Side-chain changes in a minibinder against a phage protein

The target was a phage protein, or possibly one domain of it: MIELELKVEGKKKTFKQQDVSARAMRECIKFYEKAEKEELSDLDAIDAMIAIVADIFQDPAVTFDSILDGLSGNELVPVLQNVFEQMNDLGSDEKKQPSKKKK

The starting minibinder had this sequence: MSEEERRREINRRLGEEVIRRFEEALEEFRRRGERDFGAAETFRRVVREVEREAGPEFDPESIIPLAPQAVLSLIQFRLSQ

The two are predicted to dock like this:
């Protein structure tokens, strides 16, 4: 499970996501390819990672803008790190989705 | 523990080891005071080392979500200078 805490409308709210969509995984692949070619500035990399986090959560309250607005400046990088660490705990499971099991 | 749960746990630990070694390489670079750090080359080397040690248990697709973590470590390293 992946968790994210944001300040929304002045209140702390925790969002939870059980799996990673194919869209979010596709964005991770694109990120990996650009990073491997060293085509990302630090700002571009941070922006891309915020966008990936927004794609992970299937809640319309979690967007690129709400992530930026719901975190203080010193929280952004640590929060991104925590989300991707939690995503990594699920990463090897993405290919073996329970709903797709066949004998 | 099921075989699938075992493999999942193994690959989780291997991913943590990749990140740990990448961060060690950053710290070694800091200690040596060199100007340039080859991040992409270092990441590939670390992945290759871990893959070689783990053998068939290693899921090659598990490295894709590690790239954001490695890049964040590099950014944090740069900000701390």
């Amino acid at each position: 499970m992946i968790e994210l805490e944001l300040k929304v409308e002045g209140k702390k709210k925790t969002f939870k996501q059980q799996d990673v969509s194919a869209r979010a995984m596709r964005e991770c692949i694109k990120f990996y390819e650009k990073a491997e070619k060293e085509e990302l500035s630090d700002l571009d990399a941070i922006d891309a990672m915020i966008a990936i986090v927004a794609d992970i959560f299937q809640d319309p309250a979690v967007t690129f803008d709400s992530i930026l607005d719901g975190l203080s400046g010193n929280e952004l990088v640590p929060v991104l790190q925590n989300v991707f660490e939690q995503m990594n705990d699920l990463g090897s499971d993405e290919k073996k989705q329970p709903s797709k099991k066949k004998k | 523990m099921s075989e699938e749960e075992r493999r999942r746990e193994i690959n989780r630990r291997l991913g943590e080891e990749v990140i740990r070694r990448f961060e060690e390489a950053l710290e070694e670079f800091r200690r040596r005071g060199e100007r340039d750090f080859g991040a992409a080359e270092t990441f590939r080397r670390v992945v290759r080392e871990v893959e070689r040690e783990a053998g068939p248990e290693f899921d090659p697709e598990s490295i894709i979500p590690l790239a954001p973590q490695a890049v964040l470590s590099l950014i944090q390293f740069r900000l701390s200078q």

All structures here were modeled, and every effect on binding is a computed estimate that has not been tested by experiment.

In the first round, the binder change I75R was predicted to weaken binding greatly. I75, in the third helix, had rested against target D42 and I46, but the arginine variant could not be placed reliably on the target. Despite the nearby acid, this position probably needed nonpolar packing. The starting design remained the incumbent, the best design so far and the basis for the next change.

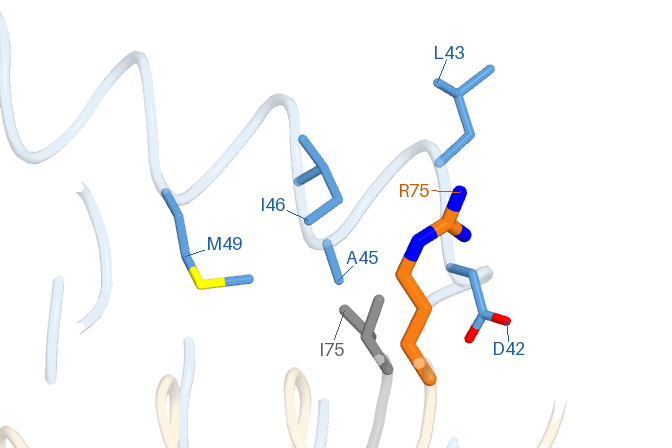
I75R, with the old side chain in gray, the new one in orange, and target residues including D42, I46 and M49 in blue. In every panel, a dashed line is a polar contact in that particular model; only those that persist from model to model count as bonds in the text.

Round two made Q69L, also in the third helix, and left predicted binding about the same. Glutamine had touched target F84 and E85 and hydrogen-bonded to the F84 backbone. Leucine gave up that bond but extended the packing to target Q81, perhaps an even trade. The change was not kept.

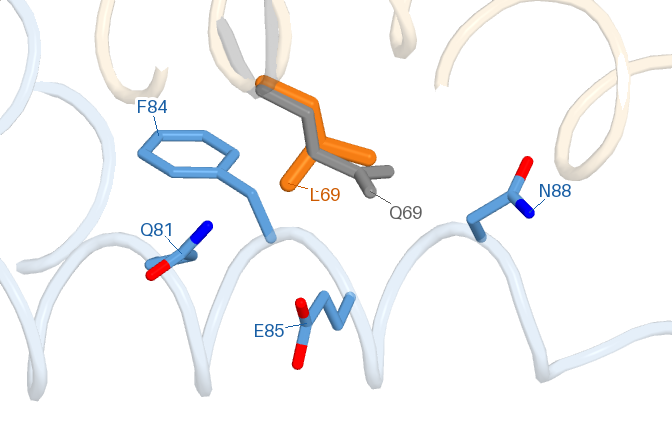
Q69L beside target Q81, F84, E85 and N88.

Next, P65H was strongly disfavored by the calculation. The third-helix proline had lain against target M87, and no dependable complex emerged with histidine. A larger, more polar ring may not have fitted there, and the incumbent kept P65.

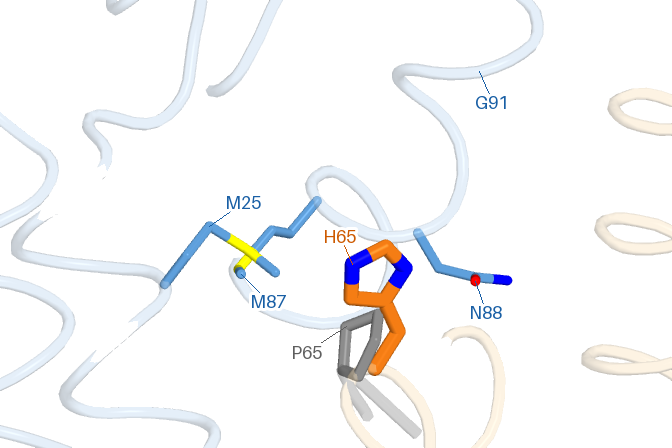
P65H with target M25, M87, N88 and G91.

In round four, P68W was computed to be highly unfavorable. P68, one turn farther along, had met the hydrophobic target residues F31, M49 and F84. Tryptophan left the binding arrangement uncertain, possibly because its rigid double ring was too bulky for the site. It was discarded.

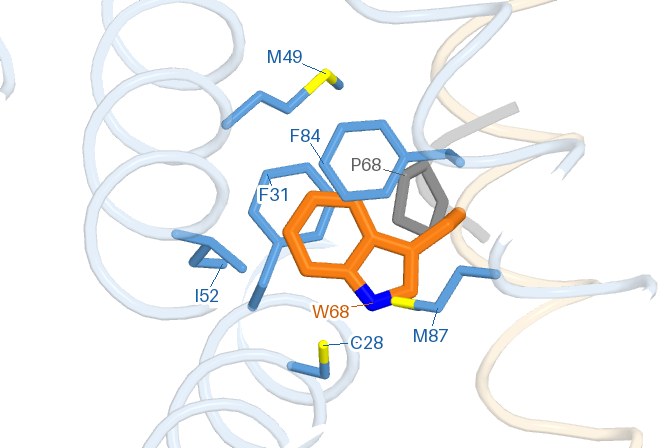
P68W among target C28, F31, M49, I52, F84 and M87.

A40N, in the second helix, was predicted to diminish binding. Alanine had touched target E36 and E38. Asparagine hydrogen-bonded to the E36 backbone but lost E38, and binder Q69 lost its bond to the target F84 backbone. The new bond apparently did not repay these losses, so alanine stayed.

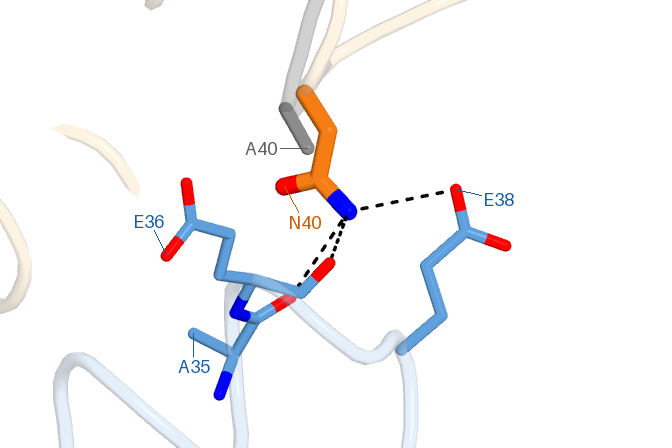
A40N next to target A35, E36 and E38.

Round six introduced P68M, which was predicted to strengthen binding greatly. Methionine retained proline's contacts with target F31, M49 and F84 and also reached C28 and I52, suggesting that its flexible chain filled hydrophobic space that proline had left empty. Among other shifts, binder S62 gained a hydrogen bond to target N88. This design became the incumbent.

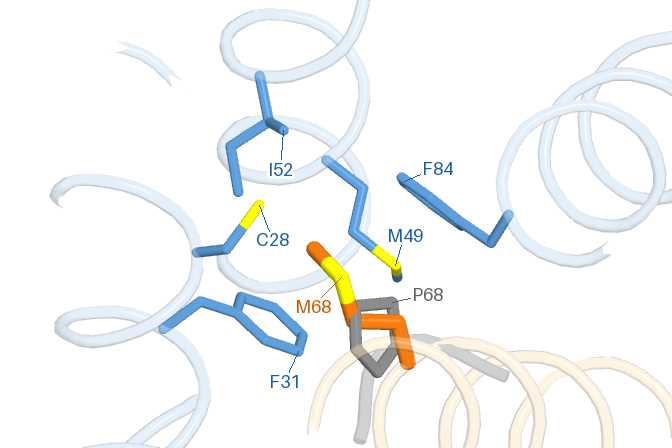
P68M amid target C28, F31, M49, I52 and F84.

With M68Y, the design was expected to be a much weaker binder. Methionine's close fit gave way to a complex that could not be modeled with confidence. Together with the tryptophan result, this suggested a pocket that accepted a slender, adaptable chain but not a large aromatic ring. M68 was retained.

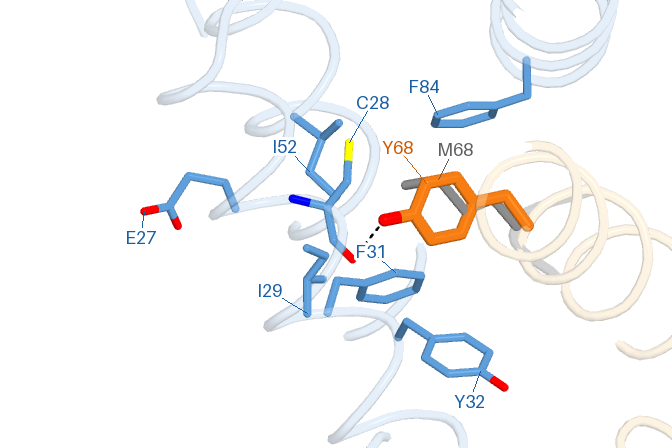
M68Y with nearby target residues including C28, F31, Y32, I52 and F84.

In round eight, the calculation disfavored L72I. This third-helix leucine had contacted target M49, V77, L80, Q81 and F84. Isoleucine no longer reached V77, and binder S73 lost its hydrogen bond to target Q81. Branching closer to the backbone probably spoiled the fit despite the identical side-chain size, and the incumbent stood.

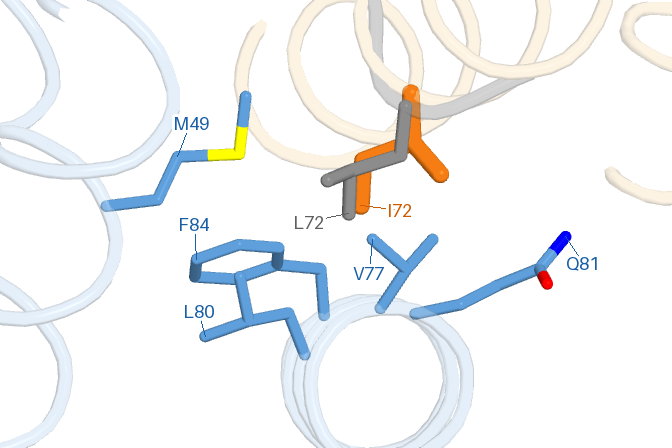
L72I against target M49, V77, L80, Q81 and F84.

E16R, a charge reversal in the first helix, was predicted to boost binding. Glutamate had no steady partner in the incumbent, whereas arginine formed a salt bridge with target E85. Binder R8 and R12 also settled against target D89, and the backbone of binder N11 bonded to target N88. Positive charge seemed to suit this acidic stretch, and E16R joined P68M in the incumbent.

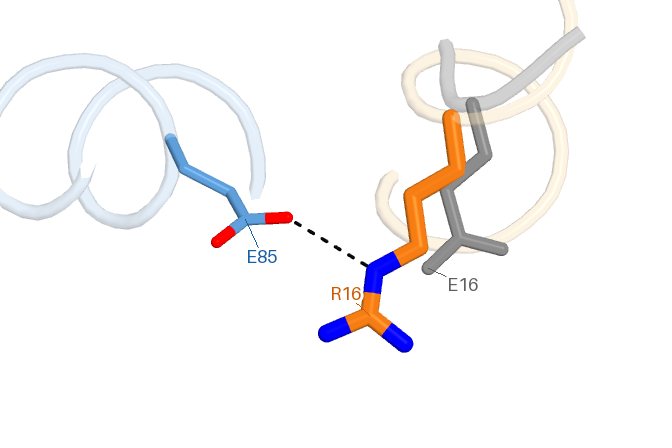
E16R and target E85.

Round ten tried R8T, which was computed to be roughly neutral. Both residues at this first-helix position touched target D89, and threonine added a hydrogen bond to its backbone. The extra bond brought no evident benefit, so R8 remained.

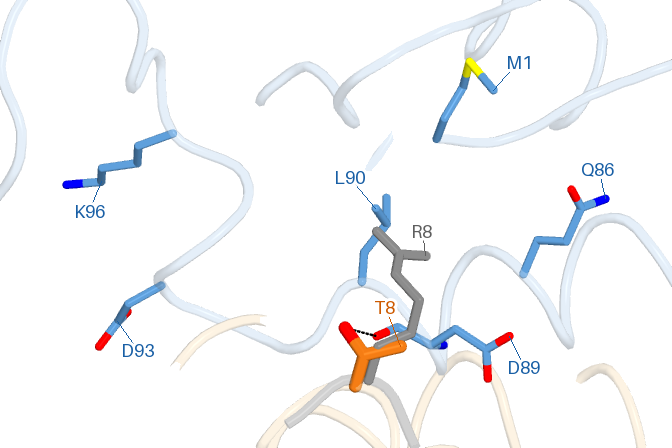
R8T with target residues including Q86, D89, L90 and D93.

S73A, in the third helix, was predicted to weaken binding. Removing the hydroxyl abolished the hydrogen bond to target Q81, which alanine only grazed. First-helix contacts with target N88 and D89 were lost as well. The serine may have helped hold the binder in register, and it was kept.

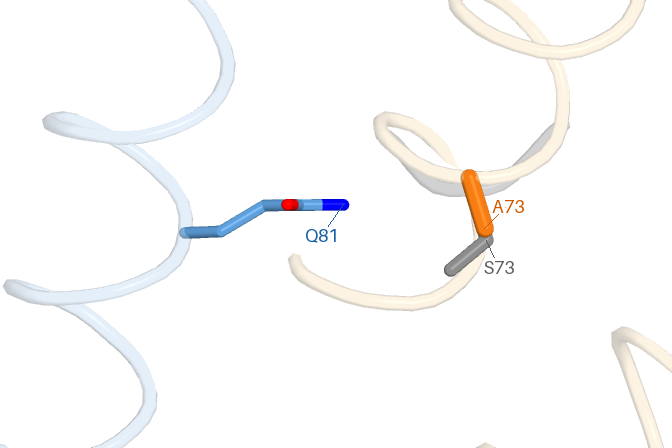
S73A beside target Q81.

Round twelve combined A67S/Q69M in the third helix, and the pair was favored by the calculation. Serine lay against target Y32, as alanine had. Methionine preserved the packing with target F84 and E85 and the main-chain bond to target Q81, but lacked glutamine's bond to the F84 backbone. Elsewhere, the backbone of binder A40 gained a bond to target E38, while binder M68 lost touch with target I52. These contacts did not clearly explain the gain, and neither change could be credited alone. Both entered the incumbent.

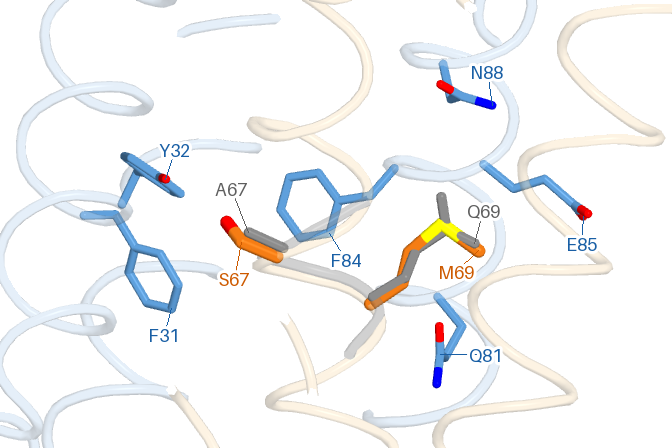
A67S/Q69M with target F31, Y32, Q81, F84, E85 and N88.

E61P made essentially no difference to predicted binding. Near the start of the third helix, where proline is often tolerated, either residue touched target S92. The incumbent was unchanged.

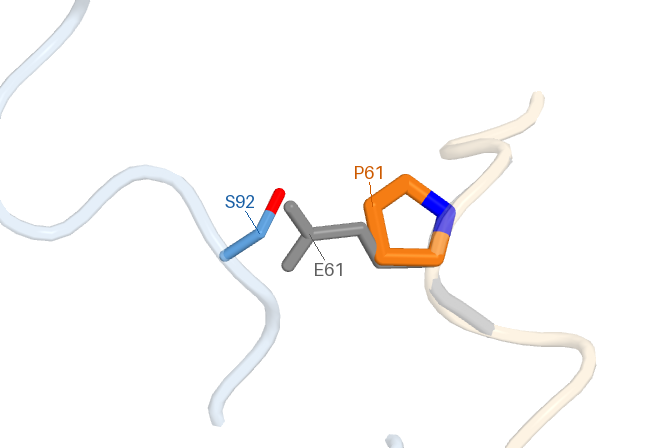
E61P next to target S92.

In round fourteen, R78K was expected to bind about as well as the incumbent. Lysine lost arginine's packing against target D42 but maintained the salt bridge, suggesting that charge mattered more than shape at this end of the third helix. The change was not adopted.

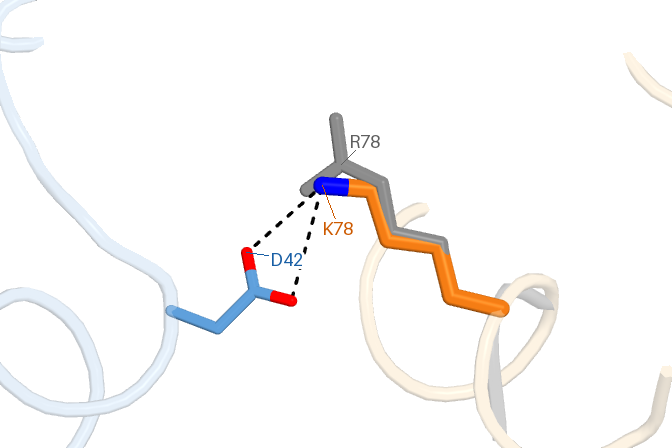
R78K and target D42.

The pair M69Q/I75V was computed to be strongly unfavorable and was set aside. Both third-helix positions kept their target partners: Q81, F84 and E85 for residue 69, and D42 and I46 for residue 75. Binder R8 and N11, however, lost their hold on target D89. The shorter valine may have packed less snugly, but its effect could not be separated from the return to glutamine.

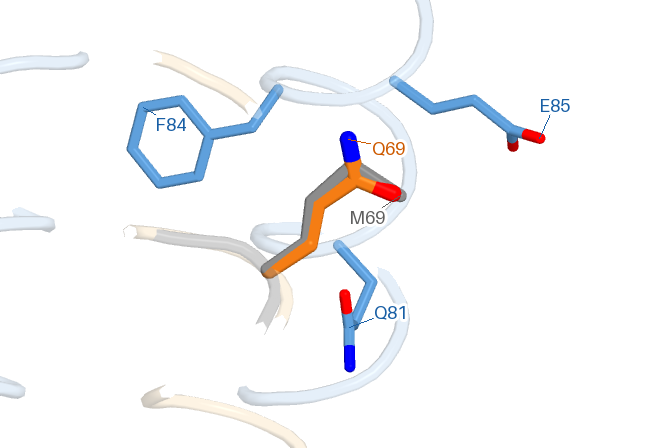
M69Q beside target Q81, F84 and E85.

Round sixteen made R12N in the first helix, and it was predicted to diminish binding. A salt bridge with target D89 became a hydrogen bond from a neutral side chain, and binder N11 lost its bonds to target N88 and D89. Arginine's charge and reach probably steadied this region, so it stayed.

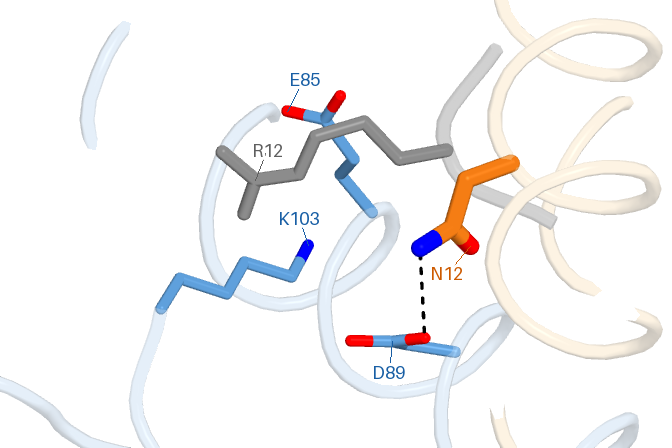
R12N with target E85, D89 and K103.

E61V was neither favored nor disfavored by the calculation. Valine made only glancing contact with target S92, against which glutamate had rested. As with proline, the result implied that this side chain contributed little, and E61 remained.

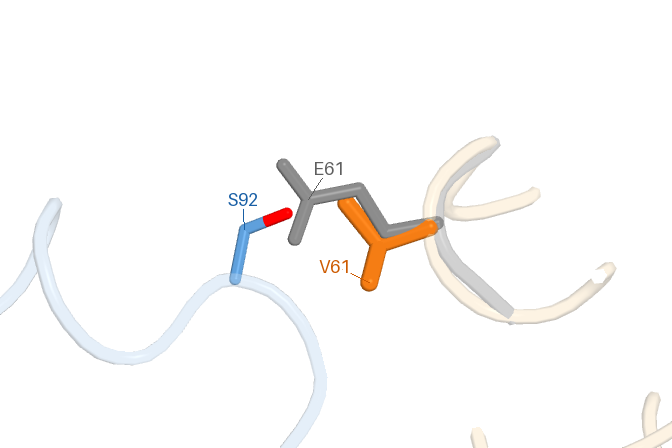
E61V near target S92.

In round eighteen, R12H/G15H was predicted to weaken binding greatly. In the first helix, H12 touched target E85 and D89 but replaced the D89 salt bridge with a hydrogen bond. H15 pressed against target N88, which glycine had scarcely reached, and binder N11 lost its bonds to target N88 and D89. Lost charge, crowding or both could have been responsible, and the pair was rejected.

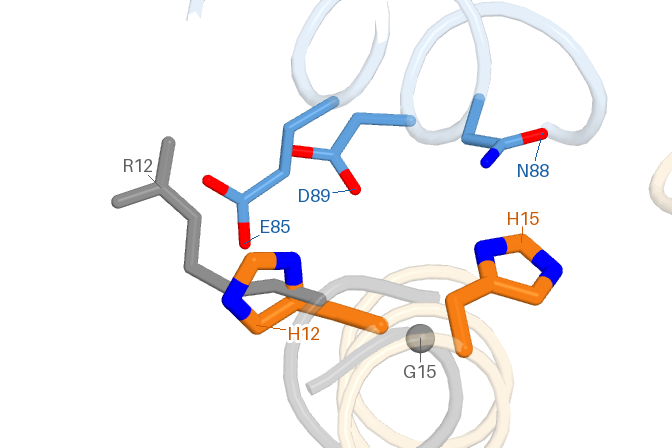
R12H/G15H with target E85, N88 and D89.

The best design overall carried E16R/A67S/P68M/Q69M. Its interface was modeled with confidence, and it was expected to be a much stronger binder than the starting design.

Its sequence was: MSEEERRREINRRLGREVIRRFEEALEEFRRRGERDFGAAETFRRVVREVEREAGPEFDPESIIPLSMMAVLSLIQFRLSQ

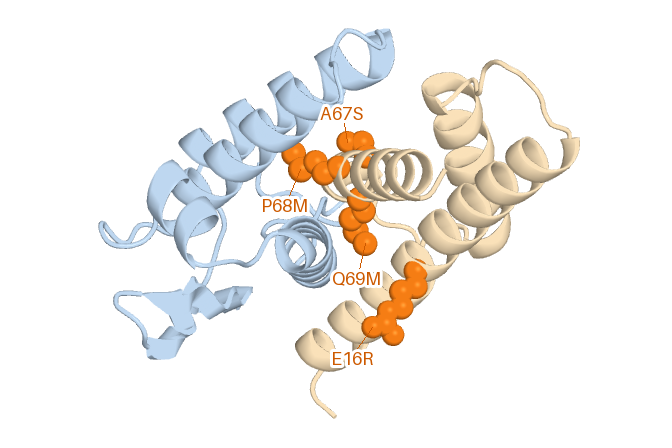
The final complex, with the target in pale blue, the binder in pale orange, and side chains that differ from the start as orange spheres.

Against this target, the predictions favored a hydrophobic face on the binder's third helix. Flexible M68 suited the pocket formed by target C28, F31, M49 and F84, supported by compact P65, leucine at 72 and isoleucine at 75 on the binder. Binder S67 and M69 were favored as a pair.

Around that face, the predictions favored arginines at binder positions 12 and 16 opposite target D89 and E85, a serine hydroxyl at 73 for target Q81, and small alanine at 40. Either arginine or lysine served at binder position 78 opposite target D42, and positions 8 and 61 tolerated the changes tried. The binder changes to avoid, by these calculations, were large aromatic rings at 68, histidine at 65, arginine at 75, branching near the backbone at 72, and loss of the charge at 12 or the hydroxyl at 73.